# Designing a minibinder against Trichinella eIF4E-2

How can a small helical protein cover a patch of tryptophan, methionine and aliphatic side chains while accommodating the charges and exposed backbone around it? That is the problem posed by this site on eukaryotic translation initiation factor 4E-2 from Trichinella.

Target sequence: MKHKQKSKSYKLKEAWTMWIWKSDVAASYINWEQNLTKLEKVQTAEDFWELYRKLPKASELPVNEQLFLFKRSIVPIWNDPENLDGSRITLKVERQVDNGQQSDSYWHELVAAALDGRFGWCDTYVNGVSVSSYLSWIKLSIWVRACEGVAIHWMIRLAASRLLGCNIDDMMVLKDTSKKFCKW

Starting binder, 71 residues: MSMRELLKEGLKLAKSRLEKGKDKEKIKDFIKEIIANEEAREIIKELLEKYFDKETKVYKLSKKLIKEYEQ

Co-folded model of the target and the binder:
Amino acid sequence: MKHKQKSKSYKLKEAWTMWIWKSDVAASYINWEQNLTKLEKVQTAEDFWELYRKLPKASELPVNEQLFLFKRSIVPIWNDPENLDGSRITLKVERQVDNGQQSDSYWHELVAAALDGRFGWCDTYVNGVSVSSYLSWIKLSIWVRACEGVAIHWMIRLAASRLLGCNIDDMMVLKDTSKKFCKW
Amino acid sequence: MSMRELLKEGLKLAKSRLEKGKDKEKIKDFIKEIIANEEAREIIKELLEKYFDKETKVYKLSKKLIKEYEQ
């Protein structure tokens, strides 16, 4: 039996799961979920940061690949029950800014904020965070469960802007119309 | 961020936007939604008196909306 002092230094409030999405030549809009791979479910900060060090930084993520850090077993797709009728708060970062360092810093701070519950009472509305690599920019996203009105989105955007050091007006709210991804 | 810190930053932003004549309806909705939570409402009352001048638009609007809510 491991000595209690040495086994783990910080247990997370809840488990988190890292996922990766990788585009391949055969991938289609309808089959988006088939490119999604569950990497690891973590329960401690140490296990998470060990995993994080093995993953590409935001600026190193190949074009059309995405990483998702989601609570518990929530699947990072629009039709997971927890994500239904939700929204995404997004921030686009030009790939060339600080030779990629800004996107790397933002992604690091965003995952840290999610794990530490740094969105205040709004944490219960945050299902996960993601980073997506595109040709010209890196897109950071906060996945927000269904909520009424504007206050939750505004407070999450405000908290994120302060944590990242960006302008709140650069964070866009995209209402989830995710049933369109399932319609064929 | 704690609830108190987040609410203080939210009120500061609302103050700035209202002074510039921006986003009045969004800010009104924000305050209405927040003060429906009893804990948040009491924190807002404290923050208004401690950090915001009574002549500011954010103070006047917030006090009005709180009064309307509690009637």

All structures and outcomes here are computed rather than measured, with each effect judged by comparing modelled interfaces.

Each variant is made from the best design so far, called the template, and compared with it. Substitutions are always in the binder, and every residue numbered above 100 belongs to the target.

## K26E

K26, in binder helix 2, only grazes target V150. How does a glutamate here alter the interaction?

Result: The predicted interaction is enhanced, and K26E joins the template. E26 settles against V150 and binder I27 meets W154, while E9 leaves L158. The charge reversal may suit this spot, although no new salt bridge explains it.

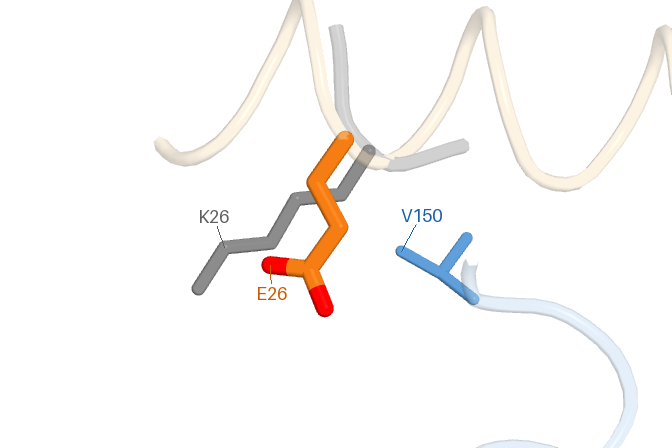
K26E beside target V150, with the old side chain gray, the new one orange and the target's residues blue. Each close-up shows one of several predicted models, with close polar atoms joined by dashes; the discussion ignores those that don't recur across predictions.

## E26Q

E26 rests against target V150. Should we expect glutamine to leave binding intact, or change it?

Result: Change it, for the worse, in the prediction, so E26 stays. Q26 only brushes V150 and W184. Since the two side chains are similar in size, the negative charge probably matters.

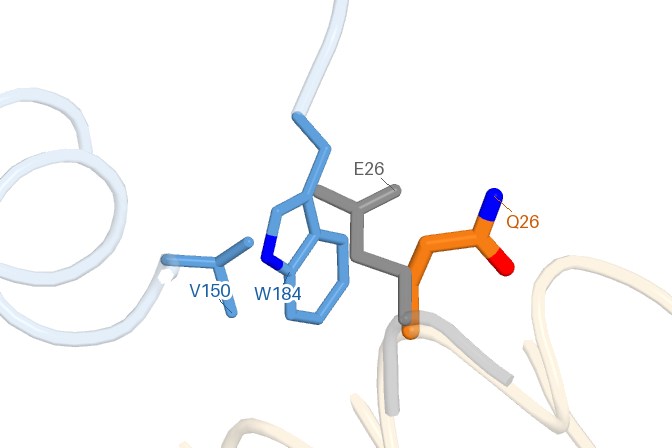
E26Q with target V150 and W184.

## L6E/E33F

L6, in helix 1, touches target M155, L158 and A159. E33, in helix 2, lies along G149, V150 and A151, hydrogen bonding to the backbone of V150 and A151. Does L6E/E33F improve affinity?

Result: No, predicted affinity drops sharply, and the template stands. The binder can no longer be placed reliably on the target. A charge on a nonpolar patch and the loss of hydrogen bond acceptors could both contribute, but this variant cannot separate them.

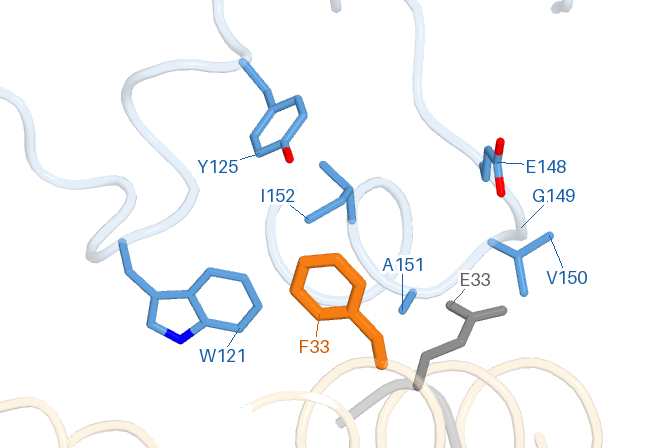
E33F with the target segment from E148 to I152, plus W121 and Y125.

## I27W

I27, in helix 2, leans on target W154. Would you expect tryptophan to help the binder engage?

Result: No, it is predicted to hinder engagement, and I27 stays. W27 still touches W154, but binder L13 loses W154 and E26 loses V150. The large ring may displace its neighbours.

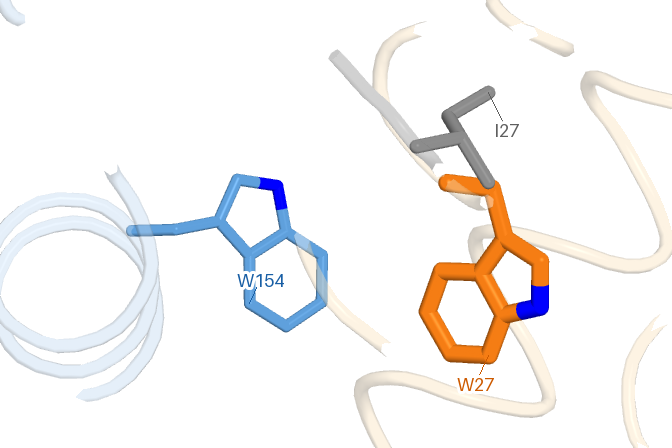
I27W beside target W154.

## F30A

F30, in helix 2, contacts target A151, W154 and M155. Is alanine here beneficial, detrimental or neutral?

Result: Beneficial, by a large predicted margin, and F30A joins the template. A30 touches only A151. Binder E9 regains L158 and R17 reaches W154, while I27 leaves W154 and I34 leaves W121. The phenyl ring may have kept the helices from seating well.

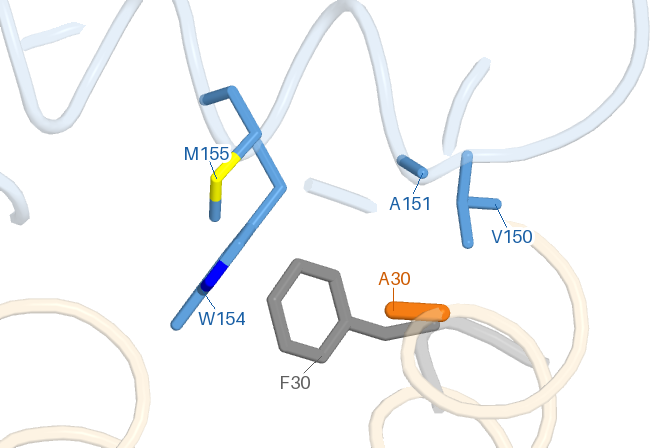
F30A with target V150, A151, W154 and M155.

## A14F/I34L

A14, in helix 1, has no consistent target contact, while I34, in helix 2, now touches A151 and M155. Is binding gained or reduced with A14F/I34L?

Result: Gained, as modelled, and both substitutions enter the template. F14 lies against W154 and M155, and L34 against W121 and A151. The new ring reaches residues that F30 once touched, perhaps from a better angle, but neither substitution can be credited alone.

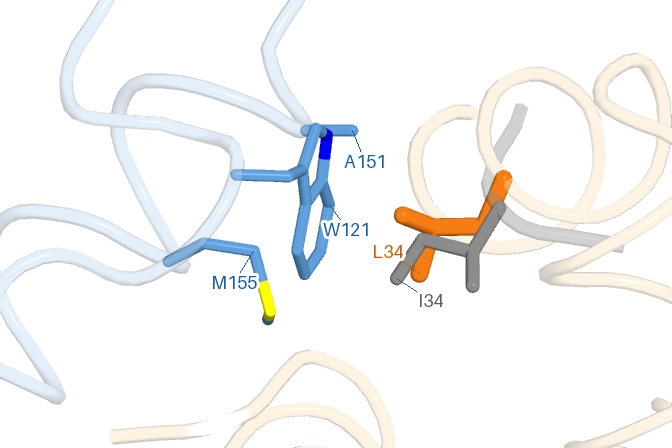
I34L with target W121, A151 and M155.

## E33A

E33 still lies along target G149 to A151, hydrogen bonded to the backbone. How does alanine alter the interaction?

Result: The predicted interaction is greatly diminished, so E33 stays. A33 scarcely reaches A151, and a hydrogen bond that the template makes from E26 to W154 also disappears. The E33 carboxylate probably anchors helix 2 by pairing with backbone NH groups.

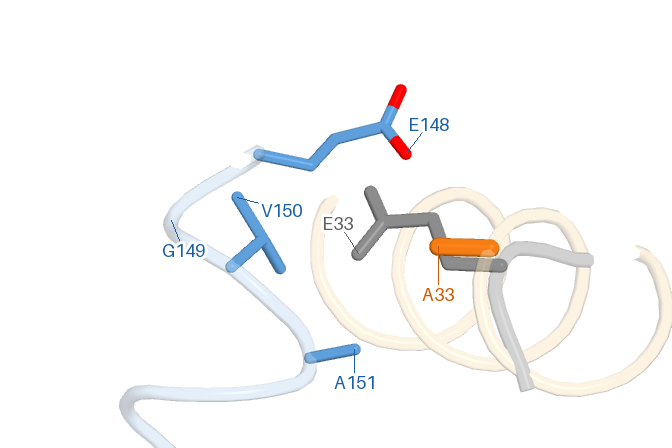
E33A with target E148, G149, V150 and A151.

## E26D

E26 touches target V150 and W154 and hydrogen bonds to the latter. Should we expect aspartate to leave binding intact, or change it?

Result: Leave it essentially intact, by prediction, and the template keeps E26. D26 makes the same contacts, including the hydrogen bond, which suggests that the carboxylate matters more than side-chain length.

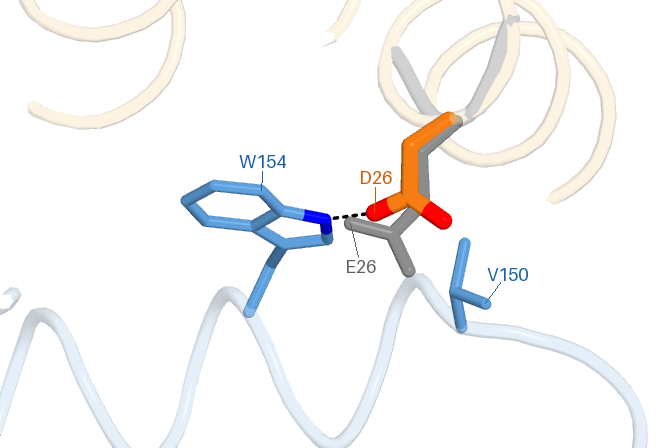
E26D with target V150 and W154.

## E26D/E33P

E26 contacts target V150 and W154, while E33 holds the backbone of V150 and A151. Could you say whether E26D/E33P improves affinity?

Result: No, computed affinity falls steeply, and the template is unchanged. P33 touches only A151, D26 just skims its partners, and binder L7 loses W121. Because E26D alone is neutral, proline is the likely cause: it cannot make glutamate's hydrogen bonds and may distort the helix.

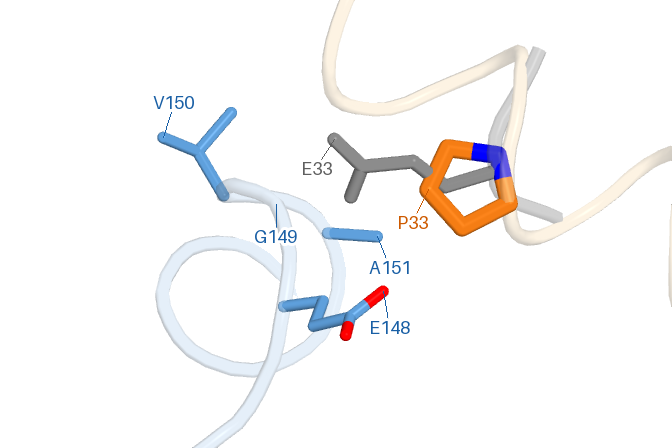
E33P with the target stretch from E148 to A151.

## L6N

L6 now nestles among target W121, M155, L158 and A159. Would you expect asparagine to help engagement?

Result: No, it is expected to hinder engagement severely, and L6 stays. N6 touches W121 and M155, hydrogen bonding to W121 and the M155 backbone, but gives up L158 and A159. Binder L7 loses W121 and L13 loses I168, while M1 and E9 move against R162. The new hydrogen bonds apparently cannot replace leucine's nonpolar fit.

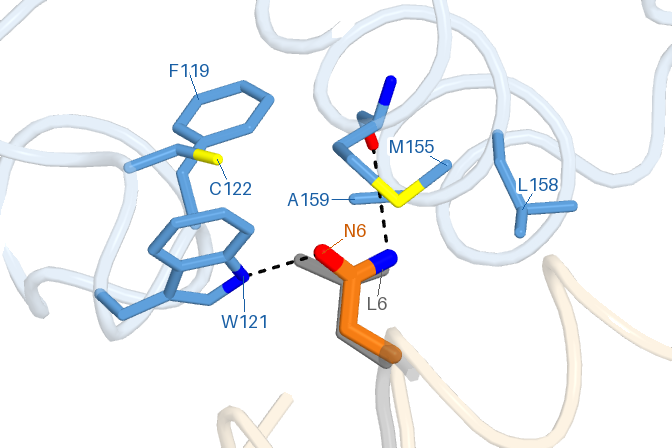
L6N among target residues including W121, M155, L158 and A159.

## L6I/E9F

L6 spans target W121, M155, L158 and A159. E9, a turn along helix 1, touches L158 and forms a salt bridge with R162. Which label fits L6I/E9F: beneficial, detrimental or neutral?

Result: Detrimental, and strongly so in the prediction; neither substitution is kept. I6 retains only W121 and M155, while F9 lies against L158 and R162 without a salt bridge. Isoleucine's branching may fit the patch poorly, though the phenylalanine could also be responsible.

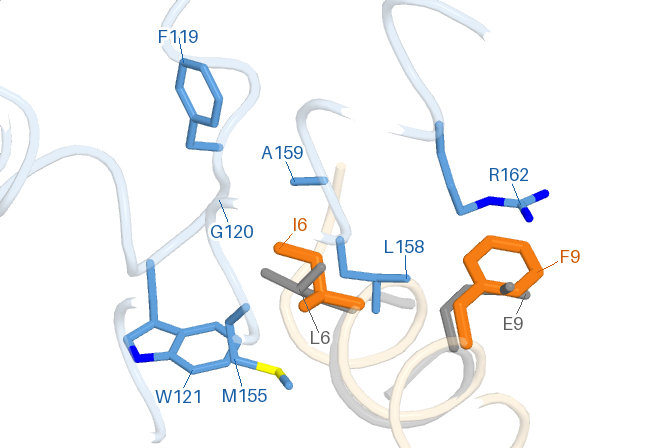
L6I/E9F with target residues including W121, M155, L158, A159 and R162.

## E33W

E33 sits against target G149, V150 and A151, accepting backbone hydrogen bonds. Is binding gained or reduced with tryptophan?

Result: Predicted binding is much reduced, and E33 stays. W33 contacts E148, A151 and I152 without those bonds, and binder M1 loses its backbone hydrogen bond to R118. Added surface seems a poor substitute for the polar anchor.

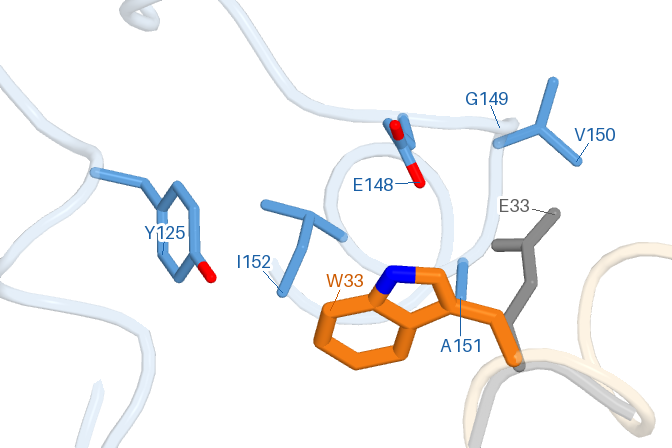
E33W with target Y125 and residues E148 to I152.

## L34F

L34 rests on target W121 and A151. How does phenylalanine alter the interaction?

Result: The modelled interaction is diminished, so L34 stays. F34 keeps both partners and adds M155, but binder L7 loses W121. A ring here may crowd the packing around that tryptophan.

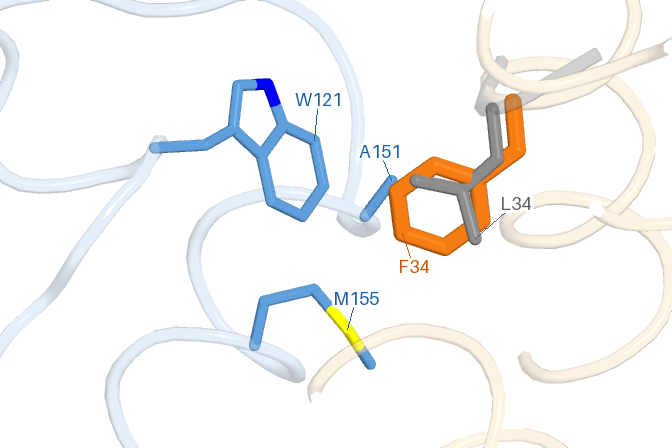
L34F with target W121, A151 and M155.

## R17V

R17, in helix 1, lies against target W154 and forms a salt bridge with D169. Should we expect valine to leave binding intact, or change it?

Result: Change it, much for the worse, as computed; R17 stays. V17 makes no lasting target contact. Binder I27 regains W154, but M1 loses A159 and its backbone bond to R118. Arginine's reach and charge probably both count.

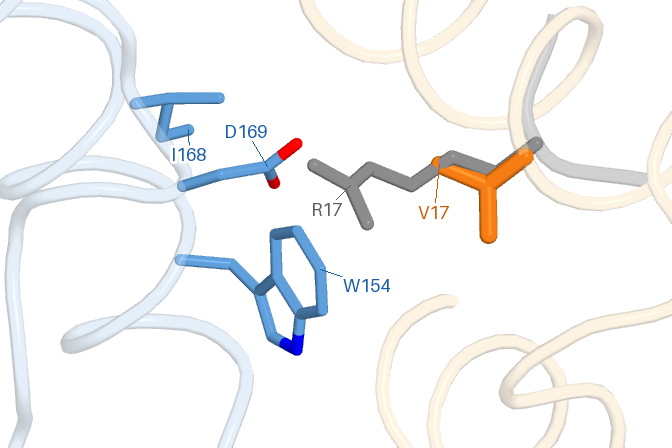
R17V with target W154, I168 and D169.

## L34Y

L34 contacts target W121 and A151. Can you tell whether tyrosine improves affinity?

Result: No, predicted affinity drops greatly, and the template stands. Y34 keeps those partners and adds M155 and a hydrogen bond to the A151 backbone, yet binder L6 loses L158. As with phenylalanine, bulk may disturb nearby packing, and burying a hydroxyl may cost more than its bond returns.

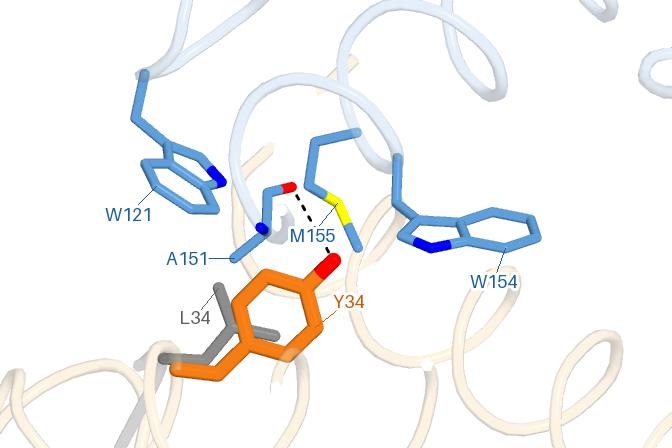
L34Y with target W121, A151, W154 and M155.

## E9A

E9 touches target L158 and pairs with the charge of R162. Would you expect alanine to help engagement?

Result: No, predicted engagement seems about the same, and the template keeps E9. A9 contacts L158 and R162, and binder M1 also meets R162. The salt bridge appears dispensable, perhaps because water competes for it or the new contacts compensate.

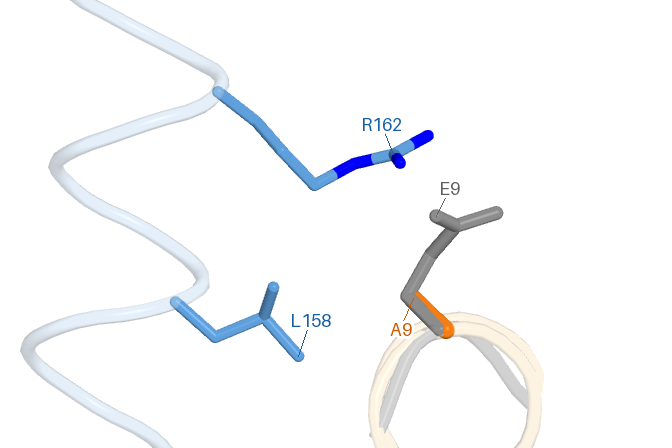
E9A with target L158 and R162.

## L6E

L6 covers target W121, M155, L158 and A159. Is glutamate here, on its own, beneficial, detrimental or neutral?

Result: Detrimental, in the prediction, so L6 stays. E6 makes only glancing contact with G120, W121 and M155. Binder M1 loses A159 and its bond to R118, and E9 shifts its packing from L158 to R162. A carboxylate is probably costly to bury on this nonpolar surface.

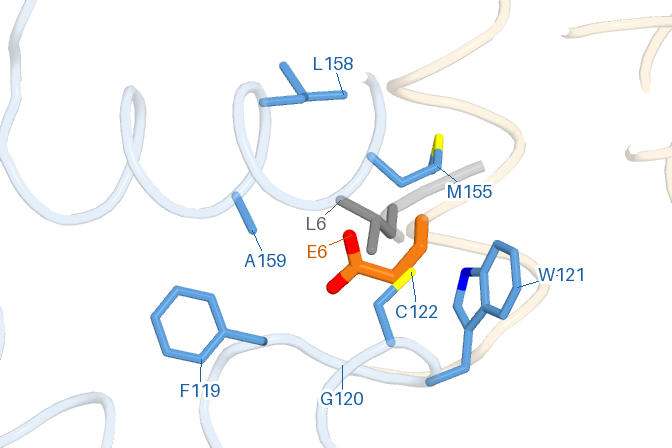
L6E among target residues including G120, W121, M155, L158 and A159.

## The final design

The best design is K26E/F30A/A14F/I34L. It is predicted to bind far better than the starting design, and its interface is modelled with confidence.

Final sequence: MSMRELLKEGLKLFKSRLEKGKDKEEIKDAIKELIANEEAREIIKELLEKYFDKETKVYKLSKKLIKEYEQ

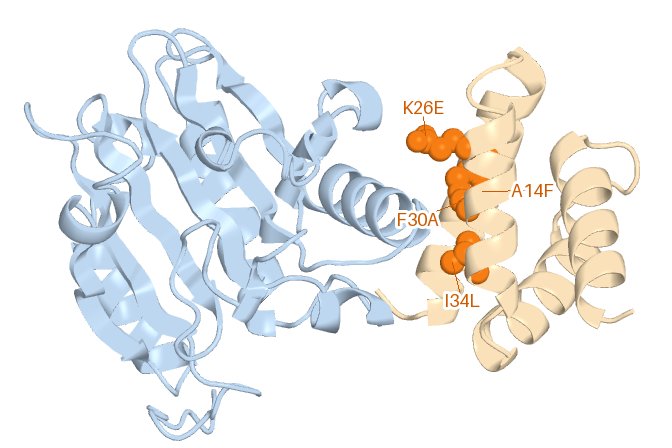
The whole final complex, with the target pale blue, the binder pale orange and side chains that differ from the start as orange spheres.

## What this target wants from a binder

The predictions favor a closely fitted nonpolar centre. Binder position 6 does best with leucine, covering target W121, M155, L158 and A159. A small alanine suits position 30, opposite A151. F14 and L34 help as a pair, with F14 against W154 and M155 and L34 against W121 and A151. M1, M3, L7 and L13 also line the interface, but no variant tests them.

Around that centre, the predictions favor specific polar anchors: glutamate at 33 for the backbone of V150 and A151, arginine at 17 for W154 and D169, and either acidic residue at 26, beside V150 and W154. Position 9 tolerates alanine despite losing its salt bridge.

They disfavor asparagine or glutamate at 6, aromatic bulk at 27, 30 and 34, and every tested replacement of E33 or R17. At this site, a side chain that touches more of the target can still give weaker predicted binding, so judge each substitution by what happens to its neighbours as well.